Mutations in a helical minibinder against an Asanoa TrkA C-terminal domain-containing protein

Target, possibly one domain of the protein: MFVERTLLPGVGASHAVTTGRRQRIGVVAHHSGQRDVILYDPDDPGRAAATVALDGREARQVAELLAGTVAVDQLDTSVWRIRVPATSPYIGRLLPRGTPEVVVVVRADRAIAPHGDLTLLAGDLLVVVGDRTAVDKLAHALG

Starting binder: SKEELEKKIEILLDQLGEIQEAFQSGRARLRRLHKKKGGKDEEKFERAMAILKEIQEEYEEAEKKRIKEVEEALKKQ

Backbone model:
Amino acid sequence: MFVERTLLPGVGASHAVTTGRRQRIGVVAHHSGQRDVILYDPDDPGRAAATVALDGREARQVAELLAGTVAVDQLDTSVWRIRVPATSPYIGRLLPRGTPEVVVVVRADRAIAPHGDLTLLAGDLLVVVGDRTAVDKLAHALG
Amino acid sequence: SKEELEKKIEILLDQLGEIQEAFQSGRARLRRLHKKKGGKDEEKFERAMAILKEIQEEYEEAEKKRIKEVEEALKKQ
């Protein structure tokens, strides 16, 4: 799957992908911060069939809905950041213990030392140390 | 108001301290686990510690920038 990038002078940049089912979807990122989500006409690939304008907050919410799973960012061989999605079955449950080791929780831009009573909330960012297998298992459990 | 901005700076300074404490605690936890495992993979452990410090510095810099922004707003009244 390839991302096609087009610069739009005076507006911003457009990125589009073609899916495995030959459907084309794009996003125009305006200099203003607005995001337009575009569904292209399958019979006329340069024509927008539908456009939705989103502000930054709305775009973040749509991105979370589309991902539907935990976001995992590897920082080094053994250090990772895992974001708890709003749909996680672990919201309201205690922080997982063991491998991978959660060493810091970032919540609403505040860093929290993990303690035994800490429960997970949507949007929590877990800084963890462990191997890929352990991280994948935790990410799967978080959703 | 001026009083609201001054209070916000105090809150942000407290939060900067929380960042420092949380990452210090996180690194201490990682050190204890490394020692419990007999100190294996020393290079991997040292890299993890360095990355944790880099992450801490990113959050500290962001918080210091927020403090600076509020201080500038305070000067304008």
């Amino acid at each position: 799957m390839f991302v096609e990038r087009t610069l739009l002078p005076g507006v911003g940049a457009s990125h589009a992908v073609t899916t495995g089912r030959r459907q084309r979807i794009g996003v125009v990122a305006h200099h203003s911060g607005q995001r337009d989500v575009i569904l292209y006409d399958p019979d006329d690939p340069g024509r927008a069939a539908a456009t939705v304008a989103l502000d930054g907050r709305e775009a973040r919410q749509v991105a979370e809905l589309l991902a539907g799973t935990v976001a995992v960012d590897q920082l080094d061989t053994s250090v990772w950041r895992i974001r708890v999605p709003a749909t996680s079955p672990y919201i309201g449950r205690l922080l997982p213990r063991g491998t991978p080791e959660v060493v810091v929780v970032v919540r609403a831009d505040r860093a929290i030392a993990p303690h035994g009573d800490l429960t997970l909330l949507a949007g929590d960012l877990l800084v963890v140390v462990g191997d890929r297998t352990a991280v994948d298992k935790l990410a799967h459990a978080l959703g | 108001s001026k009083e609201e901005l001054e209070k916000k700076i105090e809150i942000l300074l407290d939060q900067l301290g929380e960042i420092q404490e949380a990452f210090q605690s996180g690194r201490a936890r990682l050190r204890r686990l490394h020692k419990k495992k007999g100190g294996k993979d020393e290079e991997k452990f040292e890299r993890a510690m360095a990355i944790l410090k880099e992450i801490q510095e990113e959050y500290e810099e962001a918080e210091k920038k927020r403090i600076k922004e509020v201080e500038e707003a305070l000067k304008k009244q």

The site lies on target strands and adjoining loops. Its nonpolar residues include L75, V79, V103, V104, V106, A111, V127 and V129, and its charged ones D76, R81, E101, D109 and R110. The binder meets it with two helices. Every structure and binding outcome here is computed, not measured. Each trial mutates the incumbent, the best binder so far, and is compared with it.

Trial 1. Q24K+Q77A changes a helix 1 residue and the binder's last residue, neither in steady contact with the target. The score is essentially unchanged, and the incumbent stays. Neither replacement reaches the target.

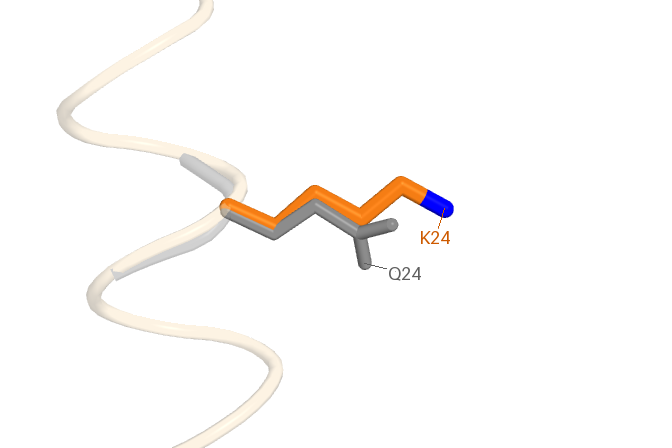
Q24K, with no target residue near enough to draw; close-ups show old side chains gray, new ones orange and target residues blue. In every panel, a dashed line is a polar contact in that particular model; the description keeps to bonds found in a majority of the models.

Trial 2. R47Y+E58A alters helix 2, where R47 salt-bridges target D76 and hydrogen-bonds T77, and E58 has no steady partner. The variant ties with the incumbent and is not kept. Y47 only grazes D76, and the pose shifts, breaking binder E18's bridge to target R110. New hydrogen bonds to target R110 and E101 may compensate.

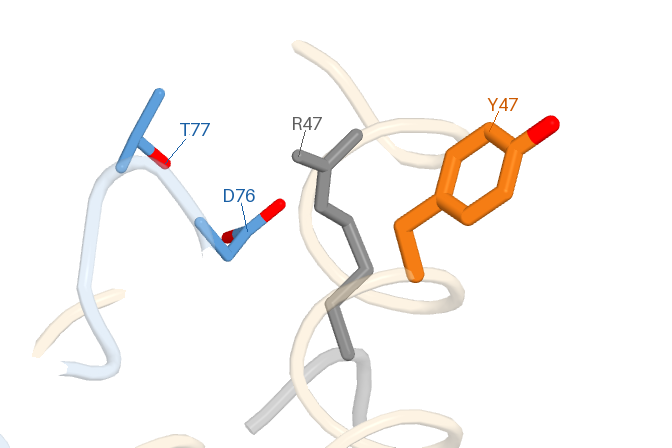
R47Y beside target D76 and T77.

Trial 3. E18I+Y59N replaces helix 1's salt bridge to target R110 and a helix 2 ring lying against target V106. The result is inferior by the score. I18 scarcely reaches target A113, and N59 moves to A111. Salt bridges formed elsewhere apparently cannot offset the lost charge pair and aromatic packing.

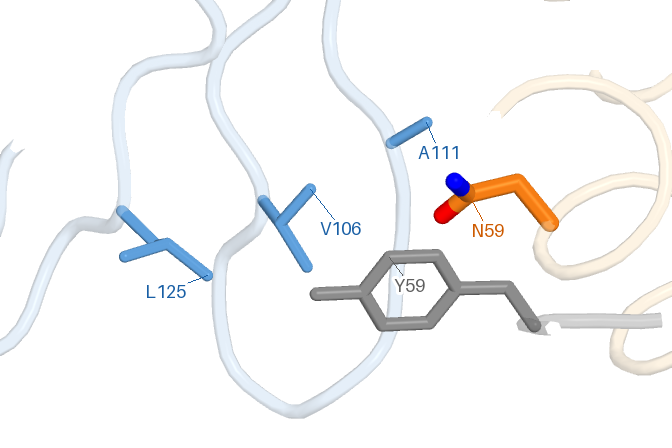
Y59N with target V106, A111 and L125.

Trial 4. G26M+R29E changes helix 1, where G26 skims target V103 and V104 and R29 pairs with E101. By the score it is far inferior. No reliable pose emerges. Methionine may not fit the space over the valines, and glutamate may repel target E101.

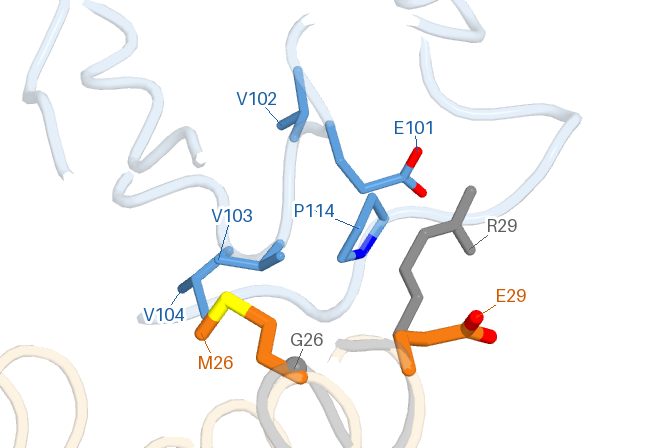
R29E and G26M, overlaid on the incumbent's pose, with target E101, V103 and V104.

Trial 5. I55L+R66K acts on helix 2, where I55 rests on target L75 and R66 brushes D109. This variant is superior by the score and becomes the incumbent. L55 packs against target V127, and K66 forms a salt bridge with D109. Leucine's branching may suit the nonpolar strand surface, though either mutation could account for the gain.

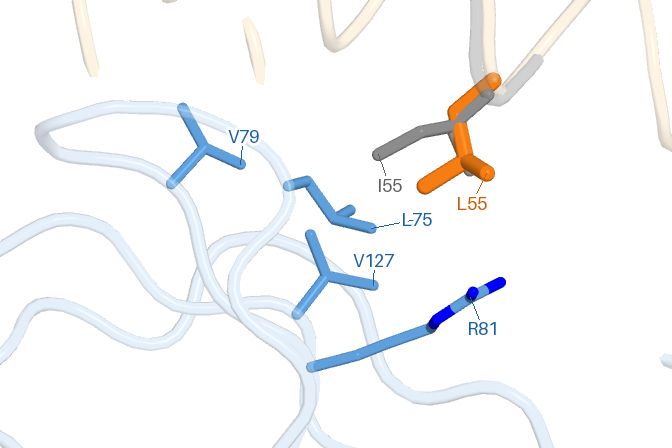
I55L among target L75, V79, R81 and V127.

Trial 6. In Q15Y+A48Q, helix 1's Q15 lies against target R110, while helix 2's A48 hardly reaches S78 and V79. The pair proves superior by the score and is carried forward. Y15 still packs on R110, Q48 hydrogen-bonds S78 and contacts V79, and binder Y59 gains a hydrogen bond to target R81. The ring plausibly offers arginine a broader surface, while glutamine spans a gap that alanine leaves.

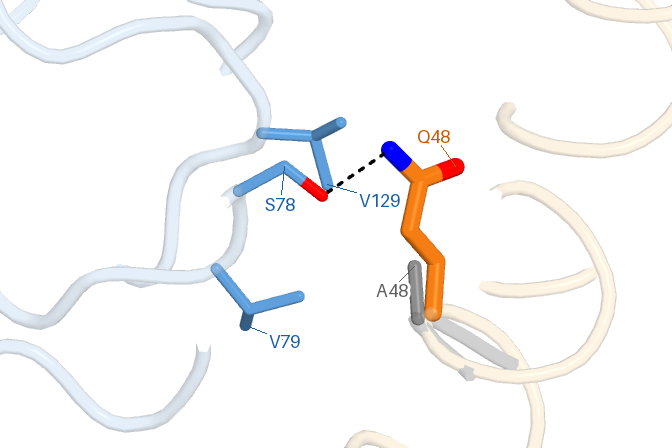
A48Q near target S78, V79 and V129.

Trial 7. E18A+K66E changes the salt-bridge partners of target R110 and D109, respectively. The score marks it as inferior. A18 only brushes target A111, and E66 has no steady contact. Losing charge complementarity on this side of the site is the likely cost.

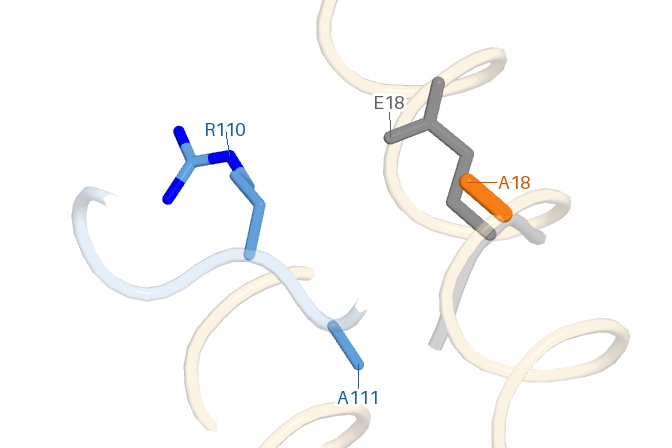
E18A with target R110 and A111.

Trial 8. A22R+R29P alters helix 1. A22 sits against target A111 and I112, while R29 now engages E101, V103 and the P114 backbone. The outcome is far inferior by the score. The complex has no dependable pose, perhaps because arginine crowds a tight spot or proline distorts the helix.

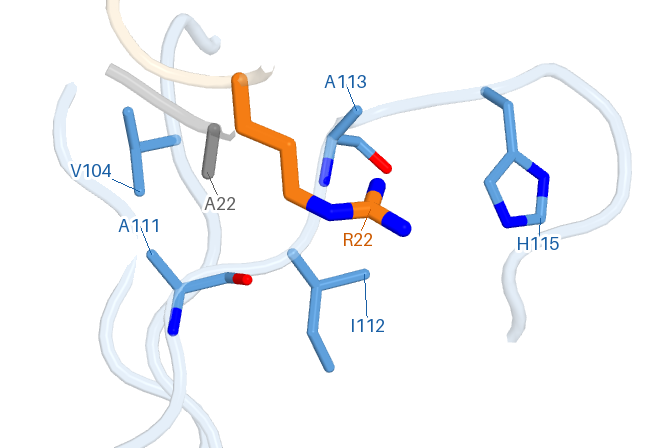
A22R with target V104, A111, I112 and A113.

Trial 9. R29N+L33N replaces two helix 1 residues that contact target E101. The score hardly moves, so the incumbent stands. N29 nearly loses E101, but N33 packs against it and adds a hydrogen bond. The salt bridge thus seems dispensable, at least with another polar partner present.

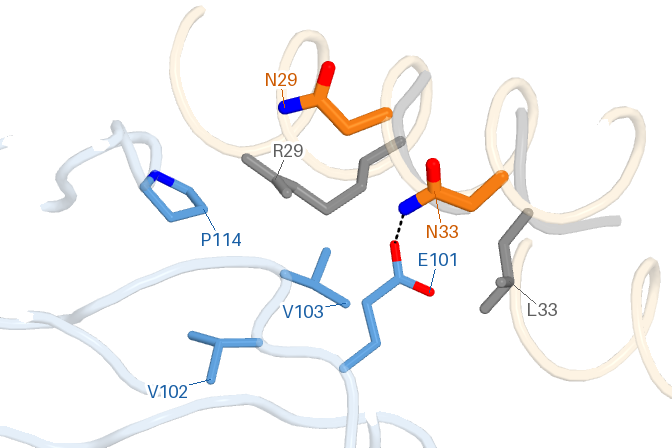
R29N and L33N near target E101, V103 and P114.

Trial 10. Y15I+L52Y exchanges the ring on target R110 and the helix 2 leucine on V103. This design is far inferior by the score. I15 retains R110, and Y52 contacts both V103 and V104. The contacts alone do not explain the drop, though tyrosine may be too bulky at 52.

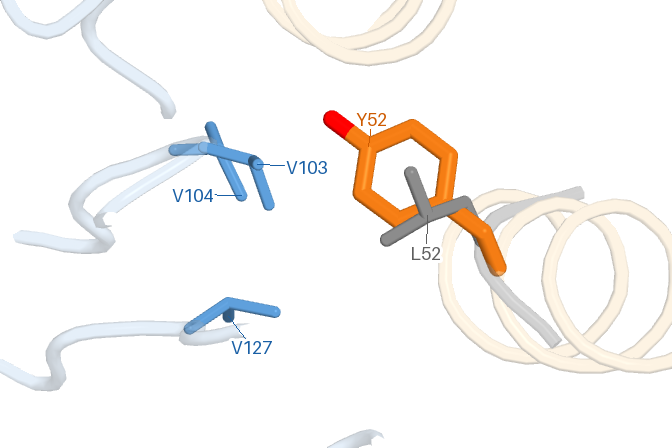
L52Y with target V103, V104 and V127.

Trial 11. F23Y+I51L changes helix 1's contact with target V104 and A111 and helix 2's with L75, D76 and V79. Although conservative, the pair is far inferior by the score. Y23 loses A111 and L51 loses D76, while binder L55 and Y59 release target V127 and R81. An added hydroxyl or altered branching may disturb a close fit.

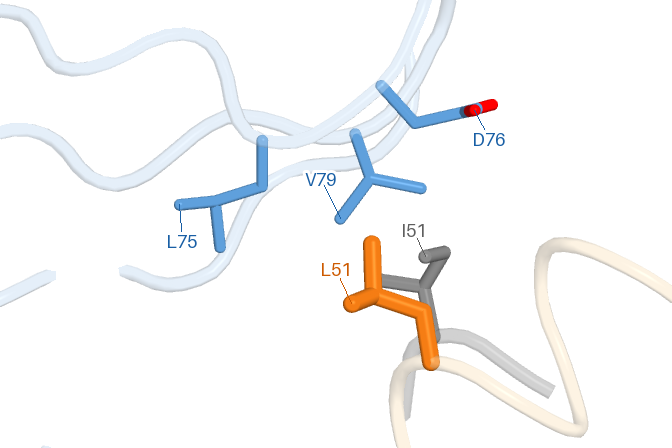
I51L against target L75, D76 and V79.

Trial 12. S1G+L13K affects the binder's first residue and a helix 1 position, both without steady target contacts. The two designs are level by the score, and the incumbent remains. The new residues also stay clear of the interface.

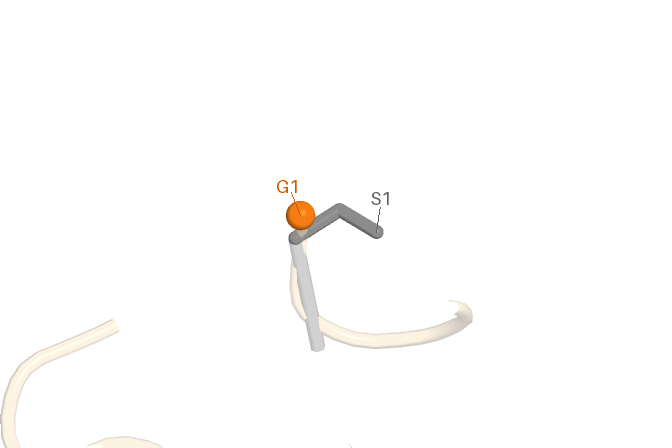
S1G, with no target residue in drawing range.

Trial 13. L30Q+E63Q changes a helix 1 leucine on target V129 and a helix 2 glutamate that grazes D109. The score is comparable, and neither is adopted. Q30 shifts to target V103, Q63 still grazes D109, and binder R29 loses several contacts. Position 30 appears to tolerate a polar residue.

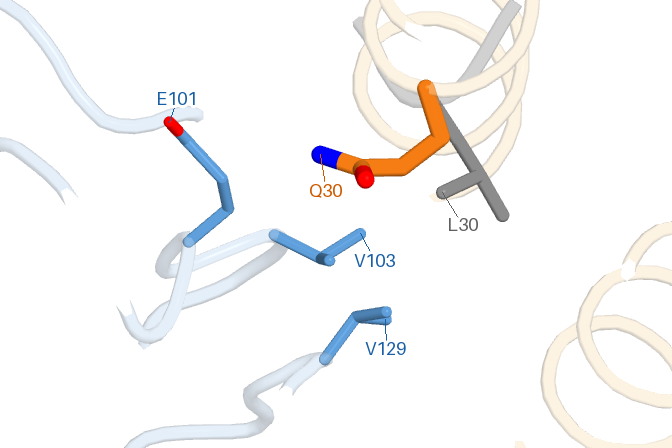
L30Q with target E101, V103 and V129.

Trial 14. I19V+A22S modifies two helix 1 residues on target A111, with A22 also touching I112. By the score, the variant is far inferior. S22 hydrogen-bonds the target backbone at A111 and A113, but V19 barely reaches A111, and binder K66 loses target D109. The new bonds probably do not repay lost packing and the burial of a hydroxyl.

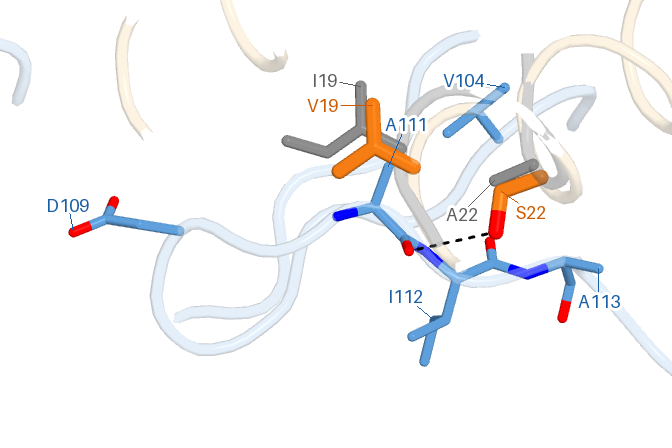
A22S and I19V near target A111, I112 and A113.

Trial 15. L30I+I51T changes the residue on target V129 and the one on L75, D76 and V79. The result is superior by the score and takes over as incumbent. Both replacements keep those partners, and binder R47 now packs against D76. Threonine retains isoleucine's beta branching and may better suit this partly polar spot, but its effect is not isolated.

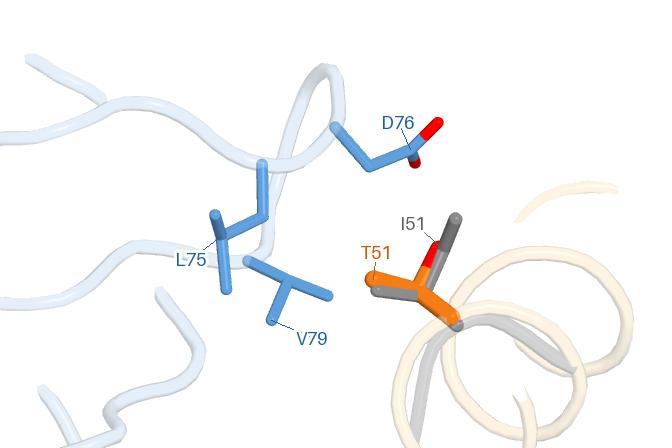
I51T against target L75, D76 and V79.

Trial 16. L55Y+Y59D alters helix 2, where L55 covers target L75 and V127, and Y59 contacts V106 and hydrogen-bonds R81. It comes out inferior by the score. Y55 takes over the bond to R81, but D59 has no steady partner. As in trial 3, removing the ring from V106 is a plausible cause.

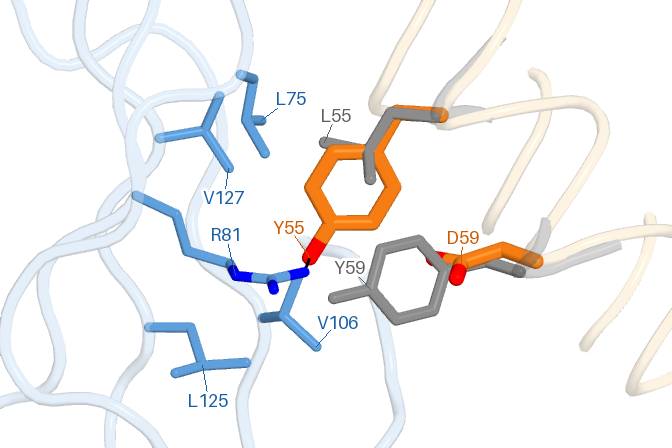
L55Y and Y59D with target L75, R81, V106 and V127.

Trial 17. E18R+L55F replaces the partner of target R110 and the leucine on L75 and V127. The score rates this far inferior. R18 only skims target A111. F55 contacts V79, R81 and V127, and both it and binder T51 lose L75. Repulsion from R110 and displacement by the larger ring may each contribute.

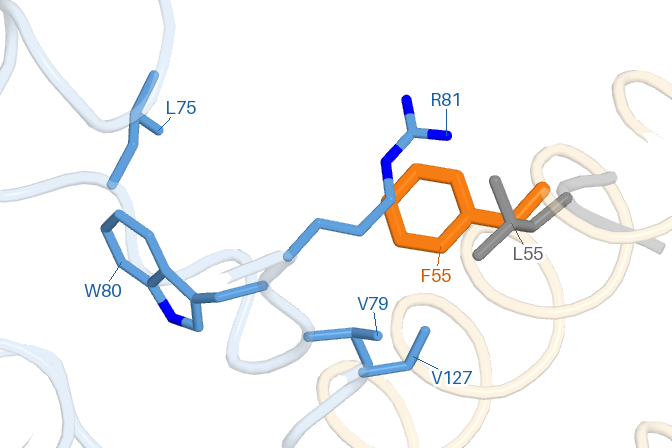
L55F among target L75, V79, R81 and V127.

Trial 18. R29A+T51R changes the arginine at target E101 and the threonine on L75, D76 and V79. The variant is far inferior by the score. A29 just brushes target V103, R51 keeps only V79, and binder Q48 loses its bond to target S78. Arginine is probably too long for position 51, and nothing replaces the polar contact with E101.

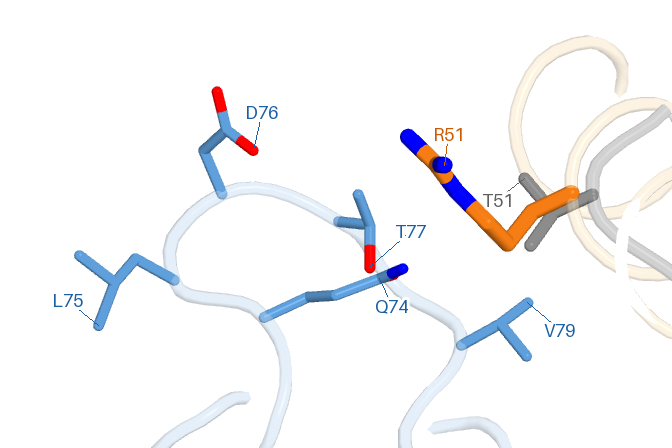
T51R with target L75, D76 and V79.

Trial 19. A22S+F23E alters neighbors that together cover target V104, A111 and I112. This pair is inferior by the score. S22 hydrogen-bonds the A111 backbone, but E23 makes no steady contact, and binder I19 loses A111. A carboxylate is likely a poor substitute for a ring on this nonpolar patch.

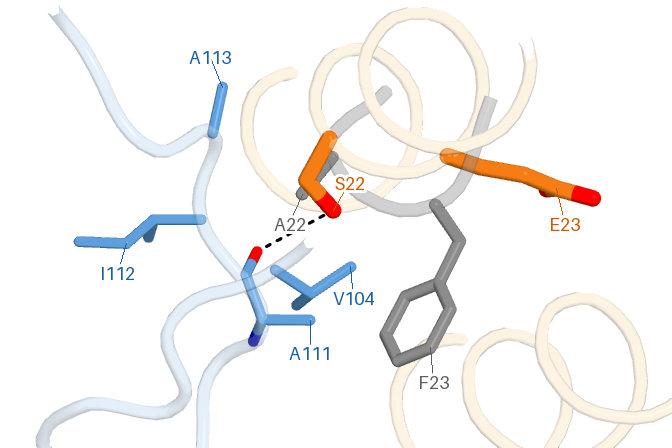
A22S and F23E near target V104, A111 and I112.

The best design comes from trial 15 and carries Q15Y+L30I+A48Q+I51T+I55L+R66K. It is far superior to the start by the score, with a confidently predicted interface.

Final binder: SKEELEKKIEILLDYLGEIQEAFQSGRARIRRLHKKKGGKDEEKFERQMATLKELQEEYEEAEKKKIKEVEEALKKQ

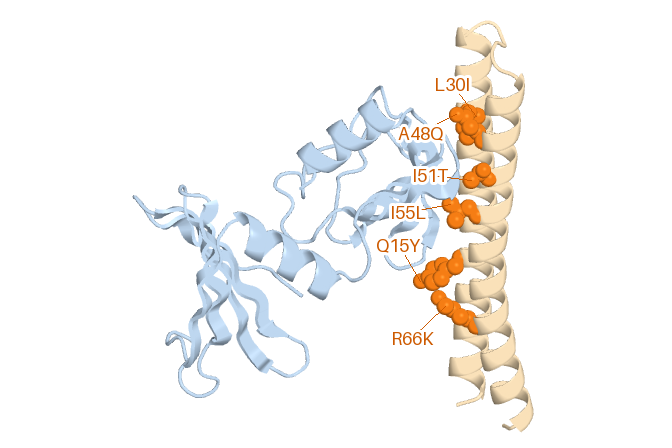
The final complex, with the target pale blue, the binder pale orange and side chains that differ from the start as orange spheres.

Because mutations come in pairs, preferences at single positions are inferences. On helix 1, the predictions favor a ring at 15 and an acid at 18 for target R110. They also favor close nonpolar packing from I19, a small A22 and F23 over target V104, A111 and I112. Positions 29 and 33 can vary if one offers target E101 a polar partner, and isoleucine at 30 suits V129.

On helix 2, the predictions favor glutamine at 48 for target S78, a compact beta-branched residue at 51 for L75, D76 and V79, leucines at 52 and 55 for V103 and V127, and tyrosine at 59 for V106 and R81. Binder R47 pairs with target D76 but seems replaceable, and K66's bridge to target D109 is not among the final contacts. They disfavor added bulk at 22, 26, 51, 52 and 55, polar groups at 22 and 23, proline within helix 1, and like charges facing target E101, D109 or R110.